The binder covers a largely hydrophobic surface on its target, an excisionase-family DNA binding domain-containing protein from Janthinobacterium. The 87-residue minibinder pairs its strand with a target strand and lays two helices across neighbouring strands, helices and loops.

Target: MSNVIDRLENKEDLELAKAAQRCLVSALDHSRAVQIAVLEEGAQDLGDAPLLRLPPNVLRLFADVLGTLAQGKAVTVMPKEHDVTTQEAAMYLNMSRPYLVRLLEAGKIPHHKVGTHRRLRFEDVVQYKDERKRRSQQALQALADQAQELELGY

Starting binder: DNVYIIFYLPSSLSSEDAEYGKKIIKELRNAFKEMDPILKKLEENGDELSSEERVELIAKLLKIFIKAILIVGRAYKKFKKKKKKKQ

A model of the two together, with the target as the first chain:
């Protein structure tokens, strides 16, 4: 499919994707556009070298994709406005479809119907996942704080 | 204001390695030339594109980039391995 980047199957390619991801992530720490050049050893200037300028948002996208490929996974490109089925959303959220439907009926995630089928905007599914992750991190920090207080109160 | 990531291909050790290196540079130049107009279109006209058009351009961009990165990585390992044996 034109919007799918197939998984890397060969161990060498997985390692190369990981190395490339690390390289791009280090450049993100500078918060600047990055130019990629390839030169022969001993070159004194850029000359006629292949050059590619990557804006920061594109650089971040490339790093994320390389990281996913390095895990042996495929990448599917979708706009955030894209509608997804309940099955697709459940897979993205790593939950069962019946559980997701209960969340939708409880009003926890925005959704709409096309005929008899529920649809969600992918943007809303992503937002729910991020908020769930943030709440889990807050809960874990609260438990760690409480455990620290109990240790001091012996 | 620009940060550069520069990949150096080792100097060729033989006429065969020189031809391989030239082929790699040519392939990368072609890939970057193909990516450049896509990047400009997304940057300059992104809001005017339909969601389907943006997805198609982004996926194409990623496929070209991933192929280019793997080509460079394989070439680098090949030349580094030969240079190590020569020393």
């Amino acid at each position: 499919m034109s919007n799918v980047i197939d998984r890397l199957e060969n161990k060498e390619d997985l390692e190369l994707a990981k190395a490339a991801q690390r390289c791009l992530v280090s450049a993100l720490d500078h918060s600047r556009a990055v130019q990629i050049a390839v030169l022969e050893e001993g070159a004194q200037d850029l000359g006629d070298a292949p050059l590619l300028r990557l804006p920061p948002n594109v650089l971040r996208l490339f790093a994320d994709v390389l990281g996913t490929l390095a895990q042996g996974k495929a990448v599917t490109v979708m706009p955030k406005e894209h509608d997804v089925t309940t099955q697709e959303a459940a897979m993205y959220l790593n939950m069962s479809r019946p559980y997701l439907v209960r969340l939708l009926e409880a009003g926890k995630i925005p959704h709409h119907k096309v005929g008899t089928h529920r649809r969600l905007r992918f943007e809303d599914v992503v937002q729910y996942k991020d908020e769930r992750k943030r709440r889990s991190q807050q809960a874990l920090q609260a438990l760690a704080d409480q455990a620290q207080e109990l240790e001091l109160g012996y | 204001d620009n940060v550069y990531i520069i990949f150096y291909l080792p100097s060729s050790l033989s006429s065969e390695d020189a031809e391989y290196g030239k082929k790699i540079i040519k392939e990368l130049r072609n890939a970057f030339k193909e990516m450049d107009p896509i990047l400009k279109k997304l940057e300059e006209n992104g809001d005017e594109l339909s969601s389907e058009e943006r997805v198609e351009l982004i996926a194409k961009l990623l496929k070209i980039f991933i192929k280019a990165i793997l080509i460079v990585g394989r070439a680098y390992k090949k030349f580094k391995k030969k240079k190590k044996k020569k020393q």

All structures and changes in binding here are predicted, not measured.

## Trial 1: Positions 3 and 36

The binder mutations are valine 3 to proline and aspartate 36 to glutamine. Val3 makes backbone hydrogen bonds with target Ala33 and Gln35 and touches Val34; Asp36 grazes target Leu52. Is binding better, worse or the same?

Prediction: Better, making this the current lead. Of those loop contacts, Pro3 keeps only Gln35, while Gln36 hydrogen-bonds to target Leu51's backbone. That bond or a stiffer loop may help.

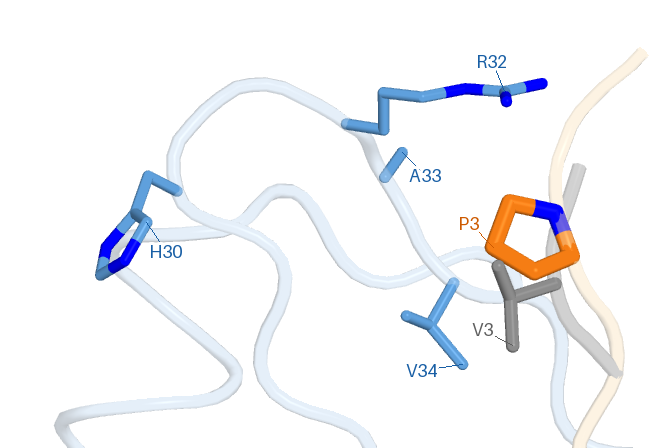
Valine 3 (gray) to proline (orange), near target Arg32, Ala33 and Val34 (blue). Only one of the repeated predictions is pictured each time, with dashes for its possible hydrogen bonds; the description keeps to bonds found in a majority of the models.

## Trial 2: Positions 6 and 59

Binder Ile6 touches target Leu39, and Ala59 touches target Asn3. Would isoleucine 6 to phenylalanine with alanine 59 to glutamine destabilise the complex?

Prediction: Yes, probably; the lead stays. Phe6 adds target Ala37, and Gln59 bonds to target Ser2's backbone as binder Lys63 lets go. These contacts do not explain the decline.

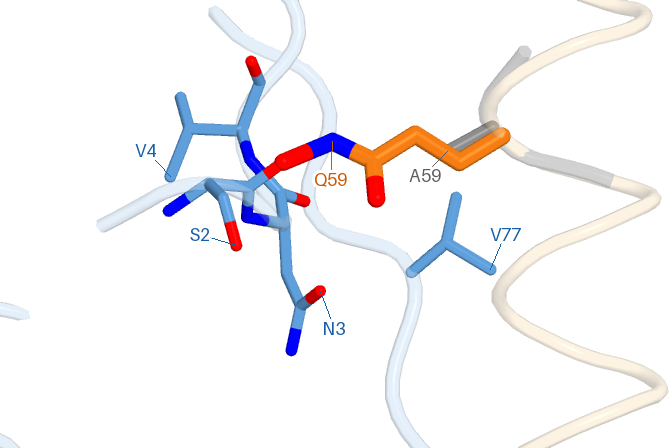
Alanine 59 to glutamine, near target Ser2, Asn3 and Val77.

## Trial 3: Positions 5 and 32

Binder Ile5 meets target Leu24, Ala27 and Val34; Phe32 covers target Ile36 and Pro50 through Leu52. Is isoleucine 5 to leucine with phenylalanine 32 to tyrosine a gain, a loss or neutral?

Prediction: A large loss. Leu5 trades target Ala27 for Ile36, and Tyr32 retains only Leu52. The hydroxyl may suit this nonpolar patch poorly, though either mutation could be responsible.

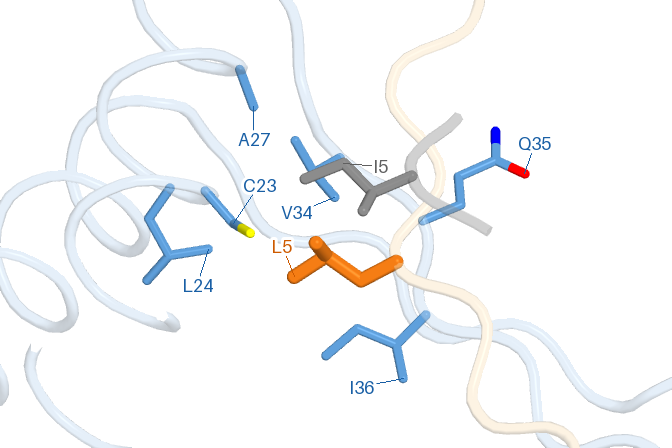
Isoleucine 5 to leucine, near target Leu24, Ala27, Val34 and Ile36.

## Trial 4: Positions 51, 65 and 70

In the binder's second helix, Ser51 hydrogen-bonds to target Glu81, Phe65 touches target Leu24, Phe62 and Leu66, and Leu70 touches target Asp13 and Leu16. How does mutating serine 51 to asparagine, phenylalanine 65 to isoleucine and leucine 70 to isoleucine compare with the current lead?

Prediction: Far worse. The Glu81 bond disappears, Ile65 keeps only Phe62, and Ile70 only Asp13. Thinner hydrophobic packing probably contributes.

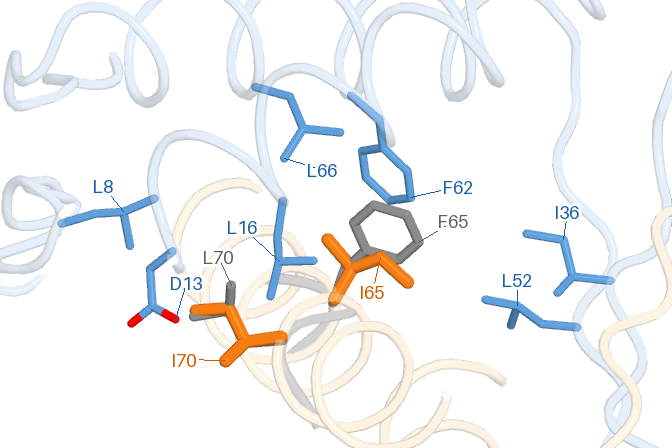
Phenylalanine 65 and leucine 70 to isoleucine, near target Leu16, Phe62 and Leu66.

## Trial 5: Positions 58 and 62

Binder Ile58 touches target Val77; Leu62 meets target Ile5, Leu61, Phe62 and Val65. Would isoleucine 58 to leucine with leucine 62 to alanine destabilise the complex?

Prediction: No, stability likely stays similar; neither is kept. Ala62 retains only Phe62, but Leu58 shifts onto target Leu61, perhaps compensating.

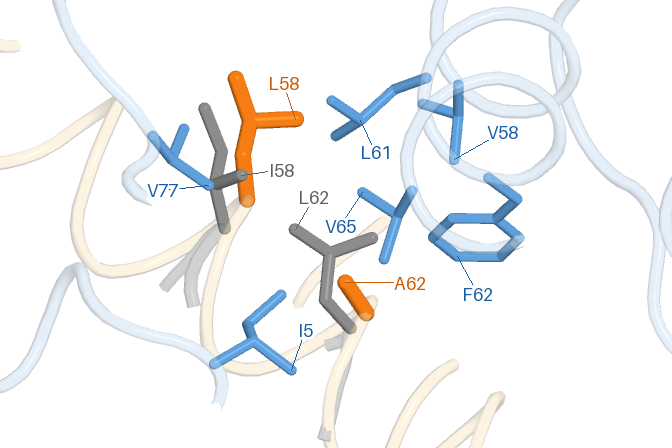
Leucine 62 to alanine and isoleucine 58 to leucine, near target Leu61, Phe62 and Val77.

## Trial 6: Positions 39, 65 and 73

Binder Leu39 touches target Leu52 and Val58, Phe65 covers the patch around target Phe62, and Gly73 skims target Leu16. Which label fits leucine 39 to glutamine, phenylalanine 65 to glycine and glycine 73 to leucine: gain, loss or neutral?

Prediction: Loss. Gln39 bonds to target Arg53's backbone and Leu73 reaches target Ala20, but Gly65 hardly contacts anything. Losing the ring and loosening the helix may outweigh those additions.

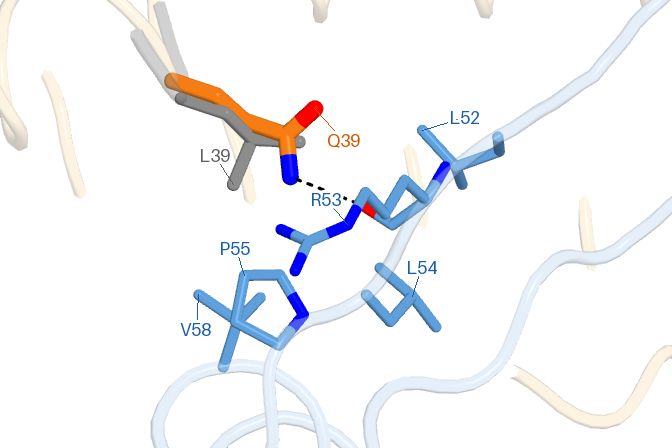
Leucine 39 to glutamine, near target Leu52, Arg53 and Val58.

## Trial 7: Positions 8 and 32

Binder Tyr8 rests on target Leu39, and Phe32 spans the patch between target Ile36 and Leu52. Is binding better, worse or the same after tyrosine 8 to methionine and phenylalanine 32 to methionine?

Prediction: About the same; the lead stays. Met8 makes only glancing contacts, while Met32 swaps target Ile36 for Val38. A flexible hydrophobe can apparently replace the ring here.

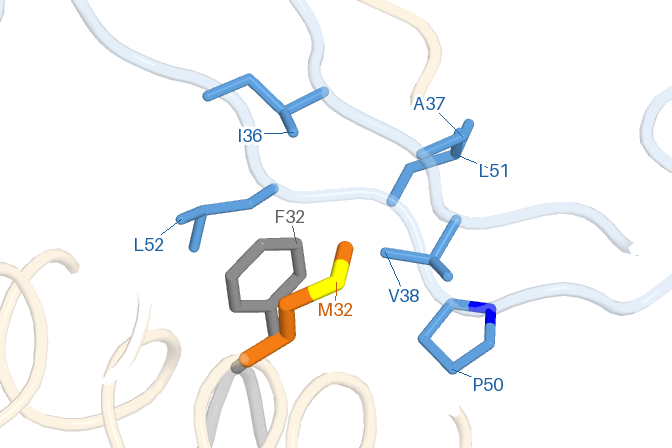
Phenylalanine 32 to methionine, near target Val38, Pro50 and Leu52.

## Trial 8: Positions 11, 55 and 77

Binder Ser11's backbone bonds to target Glu41, Val55 touches target Val77 through Pro79, and Lys77 grazes target Glu12. Would serine 11 to tyrosine, valine 55 to isoleucine and lysine 77 to phenylalanine destabilise the complex?

Prediction: No, little changes; none is kept. Tyr11 bonds to target Glu40 instead, Ile55 preserves its neighbours, and Phe77 meets target Leu16. These contacts may be too peripheral to matter.

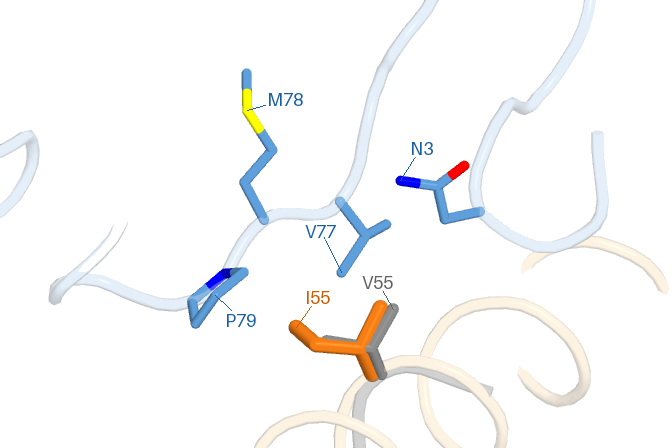
Valine 55 to isoleucine, near target Val77, Met78 and Pro79.

## Trial 9: Positions 25 and 77

Binder Ile25 touches target Val38 and Pro50; Lys77 brushes target Glu12. Is isoleucine 25 to valine with lysine 77 to isoleucine a gain, a loss or neutral?

Prediction: Neutral; the lead stays. The shorter Val25 loses Val38, while Ile77 settles against target Glu12 and Leu16, possibly an even trade.

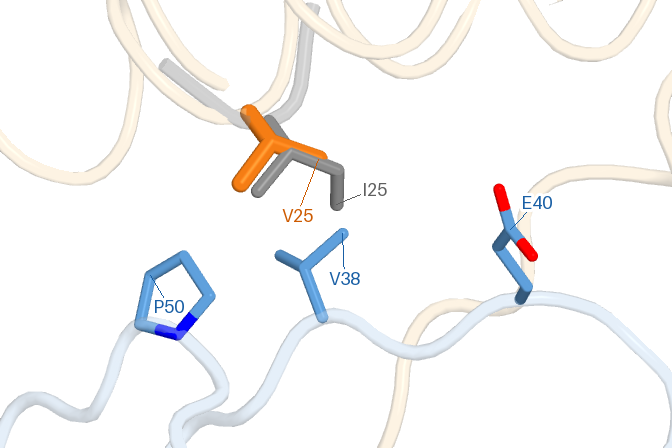
Isoleucine 25 to valine, near target Val38, Glu40 and Pro50.

## Trial 10: Positions 21, 39 and 62

Binder Gly21 scarcely reaches target Glu40, Leu39 touches target Leu52 and Val58, and Leu62 meets target Ile5, Leu61, Phe62 and Val65. How does mutating glycine 21 to arginine, leucine 39 to isoleucine and leucine 62 to isoleucine compare with the current lead?

Prediction: Better; all three carry forward. Arg21, in the first helix, forms a salt bridge with Glu40, Ile39 adds target Pro55, and Ile62 loses target Phe62. Charge pairing plausibly helps, but its effect is not isolated.

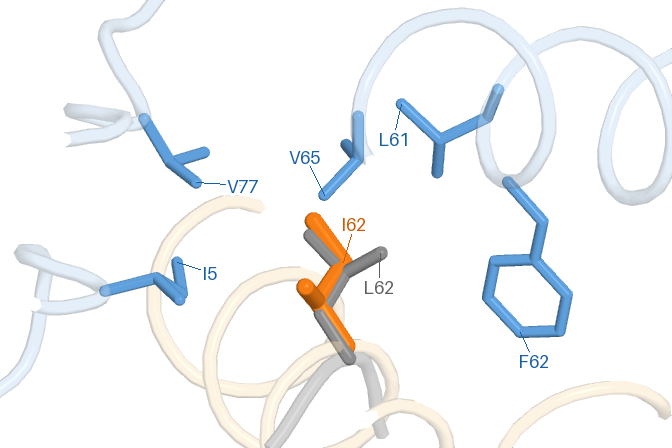
Leucine 62 to isoleucine, near target Ile5, Leu61 and Val65.

## Trial 11: Positions 8 and 63

Binder Tyr8 touches target Leu39; Lys63 bonds to target Ser2's backbone and touches target Ile5. Would tyrosine 8 to tryptophan with lysine 63 to methionine destabilise the complex?

Prediction: No, stability is likely similar; neither is kept. Trp8 adds target Glu40 and Glu41, while Met63 touches Ser2 and Ile5 without the hydrogen bond. Extra packing may offset that loss.

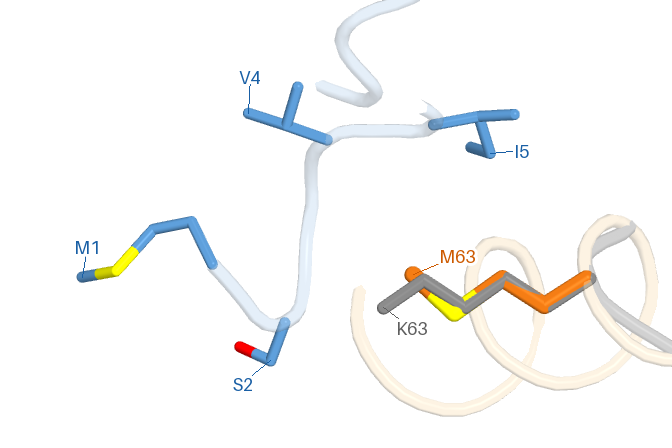
Lysine 63 to methionine, near target Ser2 and Ile5.

## Trial 12: Positions 14 and 63

Binder Ser14, in a loop, lacks a lasting target contact; Lys63 engages target Ser2 and Ile5. Is serine 14 to threonine with lysine 63 to arginine a gain, a loss or neutral?

Prediction: Neutral; the lead stays. Thr14 remains unengaged, and Arg63 leaves Ile5 while bonding to the target backbone at Met1, Ser2 and Val4. Bonds to a possibly mobile terminus may be worth little.

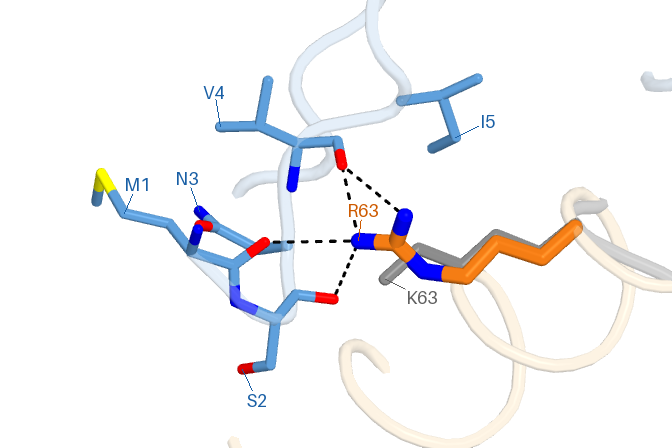
Lysine 63 to arginine, near target Met1, Ser2 and Val4.

## Trial 13: Positions 4, 32 and 51

Binder Tyr4 touches target Gln35, Leu46 and Leu51; Phe32 covers target Ile36, Val38 and Pro50 through Leu52; Ser51 bonds to target Glu81. Is binding better, worse or the same after tyrosine 4 to threonine, phenylalanine 32 to methionine and serine 51 to leucine?

Prediction: Worse. Thr4 bonds to Gln35 but loses both leucines, Met32 keeps only target Leu51 and Leu52, and the Glu81 bond disappears. Since trial 7 tolerates methionine, the other mutations or the changed surroundings probably matter.

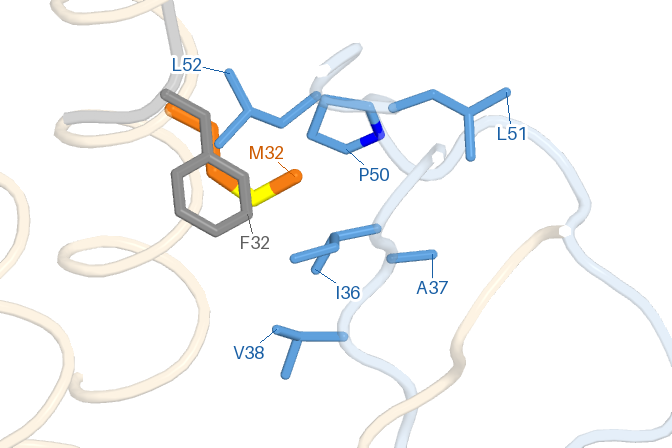
Phenylalanine 32 to methionine, near target Ile36, Leu51 and Leu52.

## Trial 14: Positions 62, 65 and 74

Binder Ile62 touches target Ile5, Leu61 and Val65; Phe65 meets target Leu24, Phe62 and Leu66; Arg74 pairs with target Asp13. Would isoleucine 62 to phenylalanine, phenylalanine 65 to leucine and arginine 74 to glutamine destabilise the complex?

Prediction: Yes, likely severely. The new ring adds target Phe62 and Val77, but Leu65 loses Leu24 and uncharged Gln74 gives up the salt bridge. Either loss, or crowding by the ring, could be responsible.

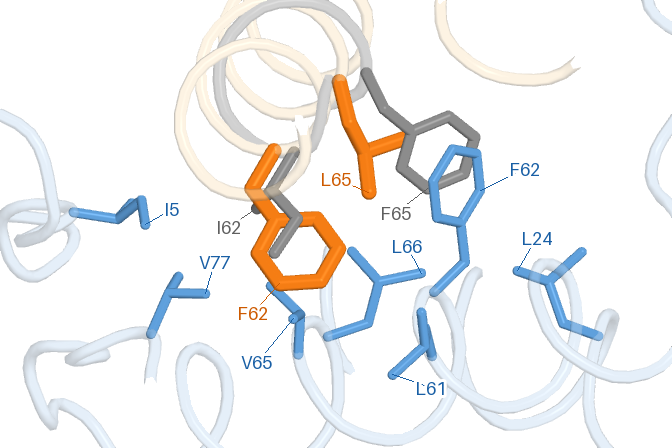
Isoleucine 62 to phenylalanine and phenylalanine 65 to leucine, near target Leu24, Phe62 and Leu66.

## Trial 15: Positions 25, 29 and 32

Binder Ile25, Arg29 and Phe32 all touch target Pro50, and Arg29 forms a salt bridge with target Asp48. Which label fits isoleucine 25 to valine, arginine 29 to methionine and phenylalanine 32 to tryptophan: gain, loss or neutral?

Prediction: Loss. Val25 disengages and Met29 loses Asp48. Trp32 bonds to Pro50's backbone but leaves target Ile36 and Val38. The missing charge and bulkier ring may both contribute.

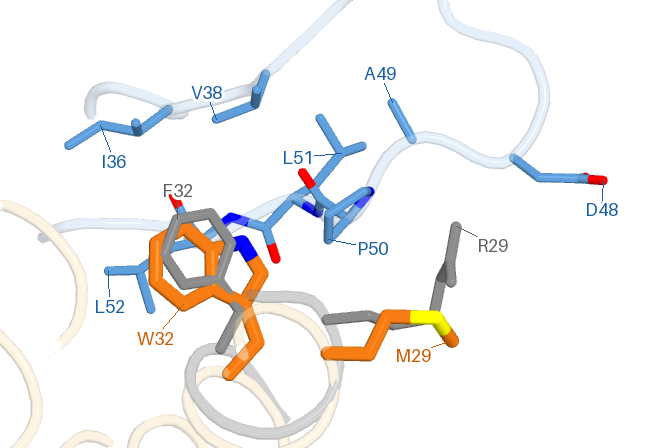
Phenylalanine 32 to tryptophan and arginine 29 to methionine, near target Asp48, Pro50 and Leu52.

## What the predictions favor

The best design comes from trial 10 and is predicted to bind far better than the start. It carries Pro3, Arg21, Gln36, Ile39 and Ile62.

Final binder: DNPYIIFYLPSSLSSEDAEYRKKIIKELRNAFKEMQPIIKKLEENGDELSSEERVELIAKLIKIFIKAILIVGRAYKKFKKKKKKKQ

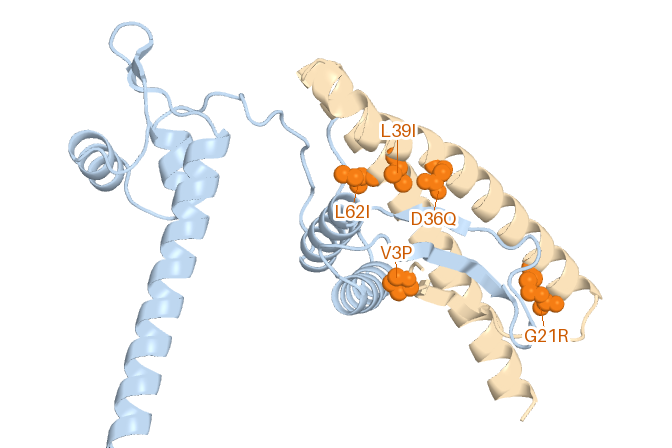
The final complex, with the target pale blue, the binder pale orange and mutated side chains as orange spheres.

The predictions favor backbone pairing along target Gln35 to Glu41, flanked by hydrophobic side chains. Binder Tyr4 and Ile5 pack from the strand, Phe32 reaches target Ile36 and Val38, and Phe65 spans target Leu24, Phe62 and Leu66. Aliphatic residues suit binder positions 39 and 62. Around this core, binder Arg21, Arg29 and Arg74 pair with target Glu40, Asp48 and Asp13, respectively, while binder Gln36 and Ser51 supply hydrogen bonds.

Binder positions 8, 63 and 77 appear tolerant. The predictions discourage shrinking Phe65, placing tyrosine or tryptophan at 32, replacing Ser51, or removing the charge at 29 or 74, although each of these warnings rests on mutations made in combination.